Editing a minibinder against a tRNA methyltransferase

The target is tRNA (guanine(46)-N(7))-methyltransferase from unclassified Xanthomonadales, or possibly one domain of it.

Target sequence: MRAHSKLITSAQQMIHPQLSARVLKHLRHDWQQPLHRATVTQFQRLLPILRTLDRPLLLDSGCGTGASTLTLANLHPGHWLIGVDQSALRLRRLAADGLGVHGNAILLRAELSSFWRLWVAAGWRAEKNYLLYPNPWPKAAQIGRRWHGHPVFPLLLQTAAQFELRSNWRLYVDEFALAASWLGAPVDAVAAVMIDAPLTPFERKYHDSGQTLWRVRIGAN

Starting binder: DEDDKKVEIPFPFNGNKVAVIADKEDLRLLVKPLEKAFKQGKLQPSWQKEFYKKVKKAYKKMK

In silico complex, binder last:
Amino acid sequence: MRAHSKLITSAQQMIHPQLSARVLKHLRHDWQQPLHRATVTQFQRLLPILRTLDRPLLLDSGCGTGASTLTLANLHPGHWLIGVDQSALRLRRLAADGLGVHGNAILLRAELSSFWRLWVAAGWRAEKNYLLYPNPWPKAAQIGRRWHGHPVFPLLLQTAAQFELRSNWRLYVDEFALAASWLGAPVDAVAAVMIDAPLTPFERKYHDSGQTLWRVRIGAN
Amino acid sequence: DEDDKKVEIPFPFNGNKVAVIADKEDLRLLVKPLEKAFKQGKLQPSWQKEFYKKVKKAYKKMK
């Protein structure tokens, strides 16, 4: 039987030496990239629905097919789950026209950095934002594509009161935790993800392969 | 009266020795959110409390 998951390999063996310079640059300078126009349209579809919601909100940022959003919604019946992913293909089953409502879960096709900017600008703040297995961008030159090295990072930390990042690459988790800690977010110790409560089919697959999945939890400052 | 003066603030993290290289404006931007979290009792790990104290001390020295 073949392994179902691939180890992340990288020439980068330690915290990126330019990480602090990038985080400070992004803290110092407002990111002025135009908003993704299709995401503006999608946020306008979501906004009247948000105004009717009667429970606290959780974000599943980069939700893929939406399977994790549905799992979280089942685990959190006292909340509304909002799952966001840019891919029409991944969302085809649960949000074929870019927006789908399934019990206490809402799935929205949107580009994440623009979605977070619109979310914060409209005055929304979730109780928790889940960042489950983001693209690792494992080459050192790709540090600016990792969420903690991206210009949106300071604003990302304003999207929710709490955060949970999970990754199969320990260094990504360490860099994210370090960057958040510099900006005053309370950071728990990095820990292994427990096998008994997988949030995604991806977690089950990786865990069956014998690979460790890592998580960090971050509170609001 | 030195433009672009930077200080190095060492920071141990998960067995790694990292440093933040910061000028006065960087320190100003870091102090405020760290101090808010510290005063609210939200900086639980000792290494994050130590980072706050070093940032604040460095900022005061550059005035």

All structures and binding outcomes here are computed predictions, not measurements.

The first candidate makes the binder edits N16P and F51A, and is predicted to bind far more weakly. In the starting design, Asn16 rests against the target's Ile15, and Phe51 against its Trp182. The variant cannot be placed reliably on the target. Proline may disrupt the strand at 16, while alanine removes an aromatic ring from the helix at 51, so either could be responsible.

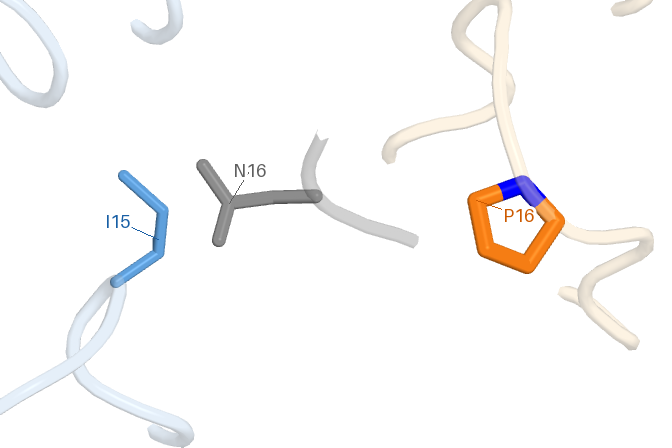
N16P near target Ile15, laid onto the earlier design's pose, with the old side chain gray, the new one orange and target residues blue. Throughout, dashed lines are the polar contacts of just the one model drawn; some don't hold up in repeat predictions, and the text doesn't count them.

Pairing D26W with F51N is expected to hurt badly. The binder's Asp26 lies against the target's Leu24 and forms a salt bridge with its Arg28. Tryptophan cannot supply that charge, and asparagine is a small, polar substitute for the ring beside Trp182. No dependable bound structure emerges, so the starting binder remains the working design.

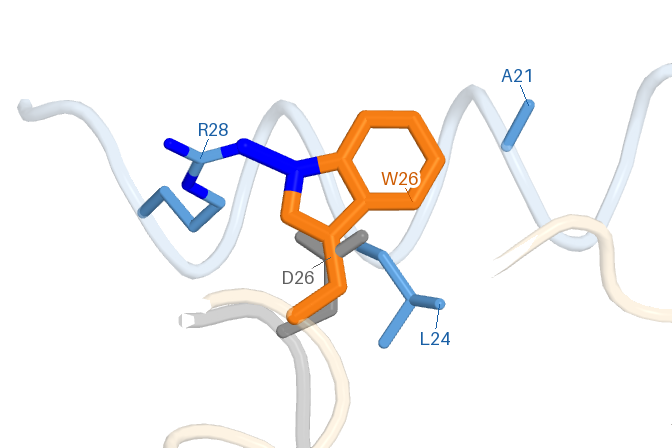
D26W with target Ala21, Leu24 and Arg28.

With N14F and V20A, predicted binding is much weaker. Binder Asn14 hydrogen-bonds from a loop to the target's Asp174, which phenylalanine's side chain cannot do. Alanine shortens the strand residue that meets the target's Ser20 and Trp182. The binding mode is uncertain, and the two effects cannot be separated.

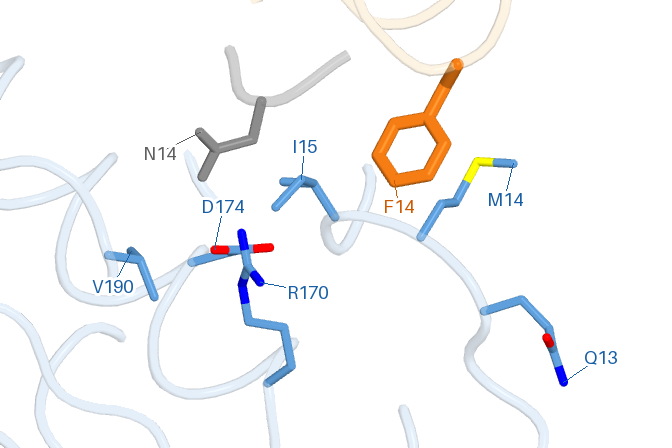
N14F laid onto the earlier design's pose, near target Ile15, Arg170 and Asp174.

P45L is predicted to bind more tightly. The binder's loop proline only grazes the target's Val187, whereas leucine settles against both Val187 and Ala189. A longer hydrophobic side chain seems to suit this nonpolar stretch of target loop, even though some contacts with the target's Ile15 and Leu183 fade. Leu45 enters the working design.

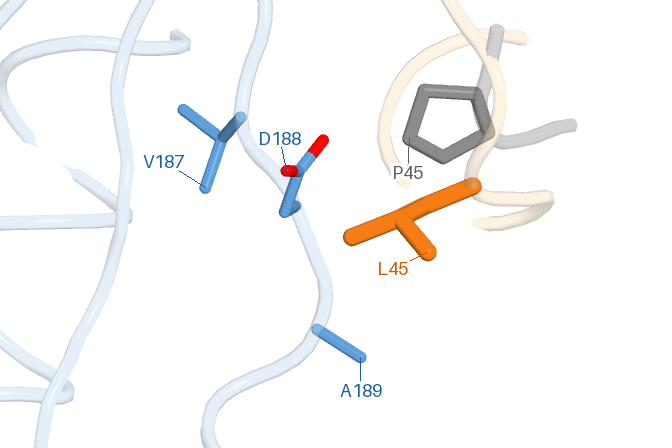
P45L with target Val187, Asp188 and Ala189.

The next candidate combines N16E and W47Y, which together are expected to help. Binder Asn16 by now touches the target's Met14; glutamate keeps that contact, reaches Ile15 and hydrogen-bonds to its backbone. On the binder's second helix, tyrosine trades tryptophan's contacts with target Leu178 and Ser181 for one with Val187. Elsewhere, binder Ala19 gains a backbone hydrogen bond to target Ser20, while Asn14 loses its bond to Asp174. Neither edit can be credited alone, and both are carried forward.

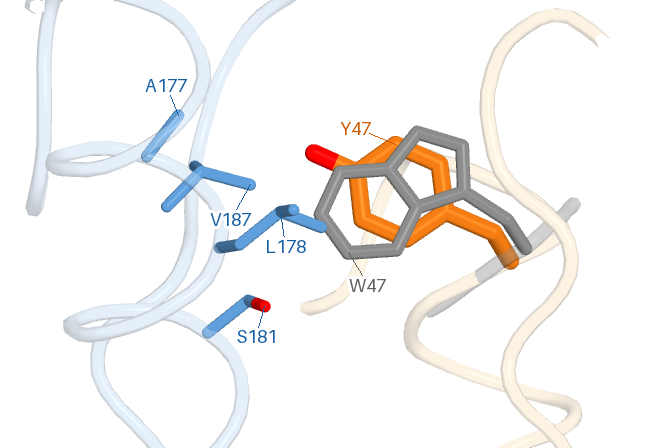
W47Y with target Ala177, Leu178, Ser181 and Val187.

Q48M is predicted to be very harmful. From the second helix, the binder's Gln48 hydrogen-bonds to the target backbone at Ser181, Ala185 and Val187. Methionine is similar in size and lies against Ser181 and Gly184, but has no amide to make those bonds. The likely lesson is that filling this space is not enough, because the backbone here needs a polar partner. Binder Glu16 also loses its hold on the target.

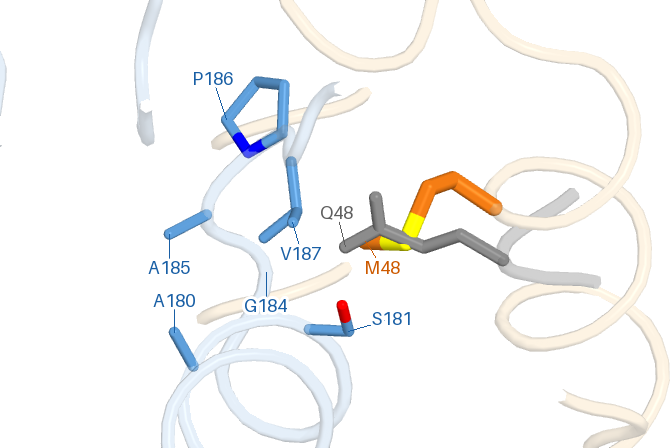
Q48M with target Ser181, Gly184, Ala185 and Val187.

Together, D26E and K42Y are predicted to be harmless, though no improvement. Glutamate preserves the binder's contact with target Leu24 and its salt bridge to Arg28. In the binder's loop, tyrosine leans on the target's Pro186 as lysine does. Small gains and losses elsewhere may offset each other, and neither edit is kept.

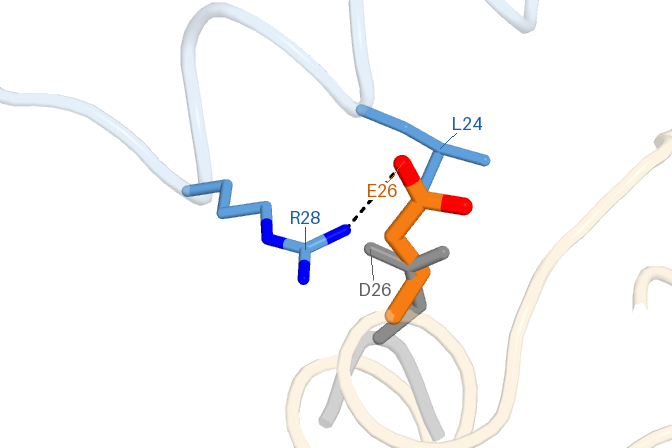
D26E with target Leu24 and Arg28.

L34Q is expected to hurt. Leu34, on the binder's first helix, covers the target's Gly184. Glutamine instead hydrogen-bonds to the backbone of Ser181 and Trp182, while the binder's Val18, Ala19 and Leu43 lose contacts. New hydrogen bonds need not be a gain: they may fail to repay the cost of pulling an amide out of water and giving up a hydrophobic contact.

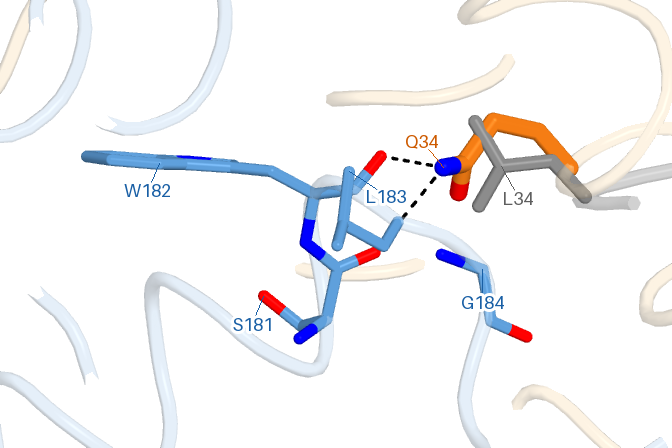
L34Q with target Ser181, Trp182 and Gly184.

A candidate carrying A22Y and Y47D is predicted to bind far more weakly, and its position on the target is unresolved. Binder Ala22, on a strand, only brushes the target's Leu24, and a tyrosine may not fit there. Aspartate replaces the ring beside target Val187 with a charge poorly suited to a nonpolar neighbor. Either explanation is plausible.

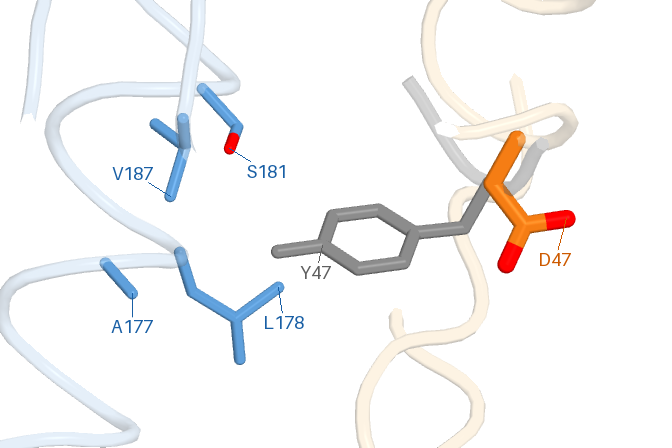
Y47D with target Ala177, Leu178, Ser181 and Val187.

For D23N plus F51Y, the prediction is weaker binding. Neutralizing the binder's loop residue Asp23 removes its salt bridge to target Arg28. Tyr51 stays against the target's Trp182 and adds a hydrogen bond to its backbone, but binder Gln48 loses its contacts with Ser181. The cost could come from the missing charge, the disturbed glutamine or both.

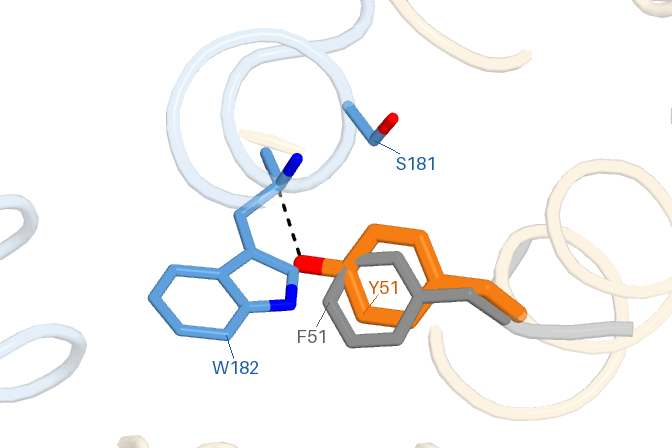
F51Y with target Ser181 and Trp182.

On its own, D26E leaves predicted binding about the same. The longer acid still meets the target's Leu24 and pairs with Arg28, suggesting that charge matters more here than exact length. The working design keeps Asp26. This also implies that K42Y has little effect in the earlier pair.

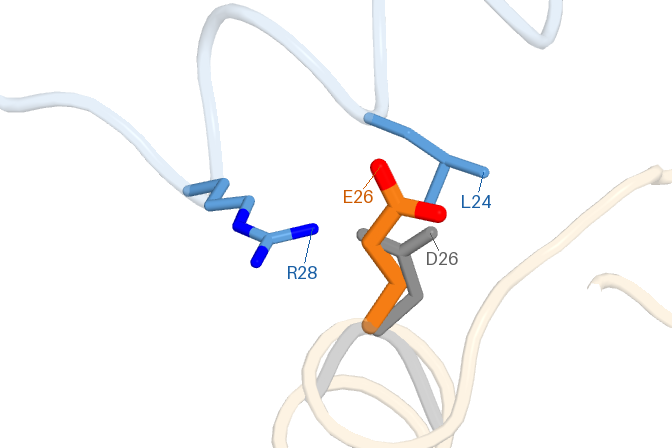
D26E alone, with target Leu24 and Arg28.

E16I and A37F together are expected to hurt severely. Isoleucine gives up binder Glu16's contacts with target Met14 and Ile15, including the hydrogen bond, and binder Phe13 loses Ile15 too. On the first helix, Phe37 reaches the target's Pro186, which alanine scarcely meets. The loosened hold around Ile15 may be to blame, though the bulky new ring could also contribute.

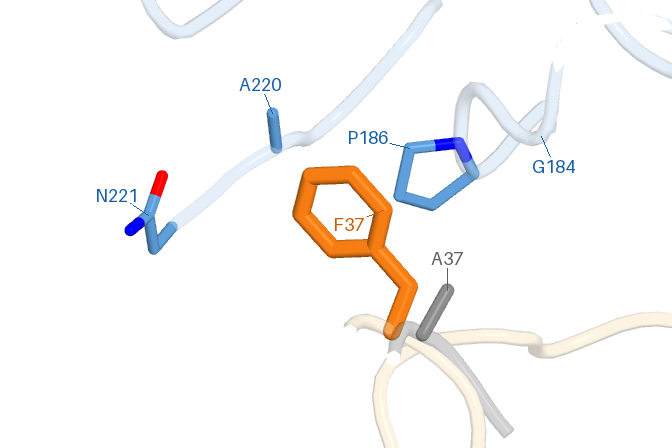
A37F with target Gly184, Pro186, Ala220 and Asn221.

Combining F11Y with I21T is predicted to be helpful. The binder's Phe11, on its first strand, sits against target Leu178 and Trp182. Tyrosine keeps the Leu178 contact and hydrogen-bonds to Trp182. Binder residue 21 only skims the target's Ser20 and Leu24, whether isoleucine or threonine, and some contacts with Met14 and Ile15 recede. The new hydrogen bond is an appealing explanation, but no candidate isolates it. Both edits join the working design.

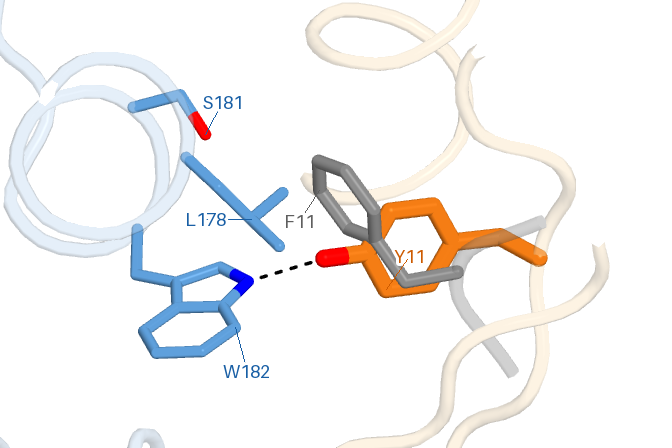
F11Y with target Leu178, Ser181 and Trp182.

D23N with Q48H is predicted to bind much more weakly. The binder again loses Asp23's salt bridge to target Arg28. Histidine touches the target's Ser181 and Val187 but reproduces none of glutamine's backbone hydrogen bonds, and binder Tyr11 loses its bond to Trp182. Although the edits are not separated, the result fits the methionine candidate in suggesting that position 48 needs glutamine's particular bonding geometry.

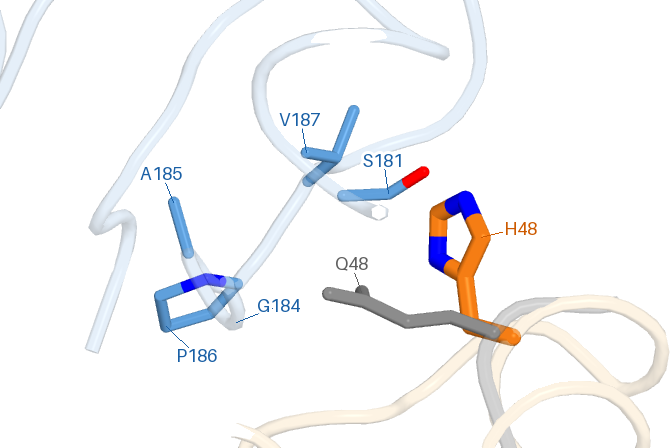
Q48H with target Ser181, Ala185 and Val187.

The pair L34Q and L45N is predicted to be harmful. Binder Gln34 again exchanges the contact with target Gly184 for backbone hydrogen bonds. Asn45 bonds to the backbone of target Val187 but gives up leucine's spread across Val187, Asp188 and Ala189. Since L34Q is already expected to hurt alone, the share due to L45N is unclear.

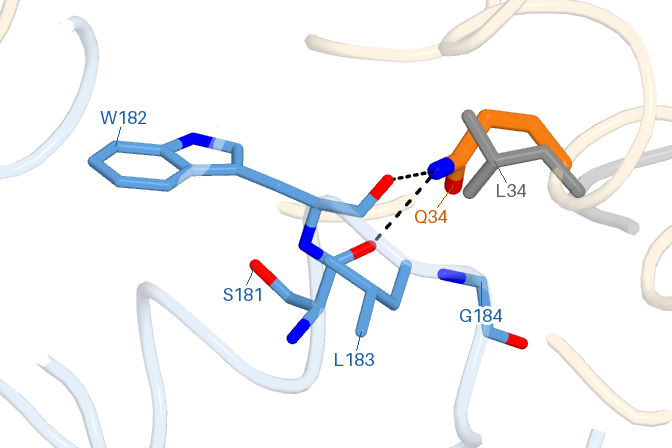
L34Q with target Ser181, Trp182 and Gly184, in the candidate that also carries L45N.

The best design overall carries F11Y, N16E, I21T, P45L and W47Y. It is predicted to bind far more tightly than the starting binder, with a confidently modelled interface.

Final binder: DEDDKKVEIPYPFNGEKVAVTADKEDLRLLVKPLEKAFKQGKLQLSYQKEFYKKVKKAYKKMK

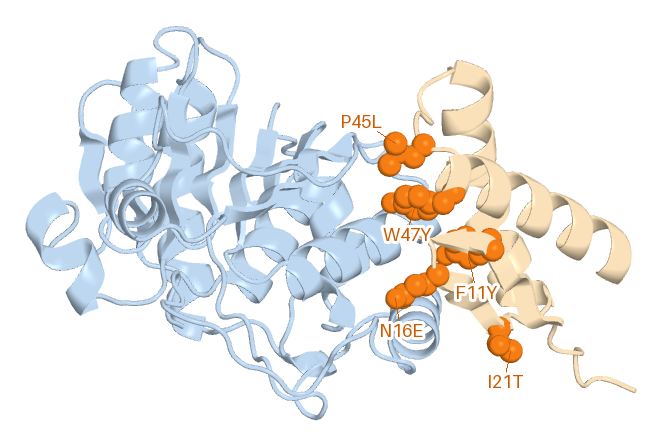
The final complex, with the target pale blue, the binder pale orange and side chains that differ from the start as orange spheres.

Against this target, the predictions favor aromatic and hydrophobic side chains around its Leu178 and Trp182, supplied by the binder's Tyr11, Phe13, Val20 and Phe51. They favor leucines at binder positions 34 and 45, against the target's Gly184 and its loop from Val187 to Ala189, and glutamine at 48 to bond with the backbone nearby. Target Arg28 appears to want acids, with aspartate at binder position 23 and either aspartate or glutamate at 26, flanked by Leu29 and Leu30 against the target's Leu27 and Leu24. Glu16 and Tyr47 are favored as a pair, though neither makes a prominent contact in the final model.

The predictions argue most directly against methionine at 48 and glutamine at 34. Paired edits also caution against removing the acids, shrinking Val20 or Phe51, and putting a charge at 47. Above all, they favor keeping hydrophobic contacts unless a new hydrogen bond offers more in return.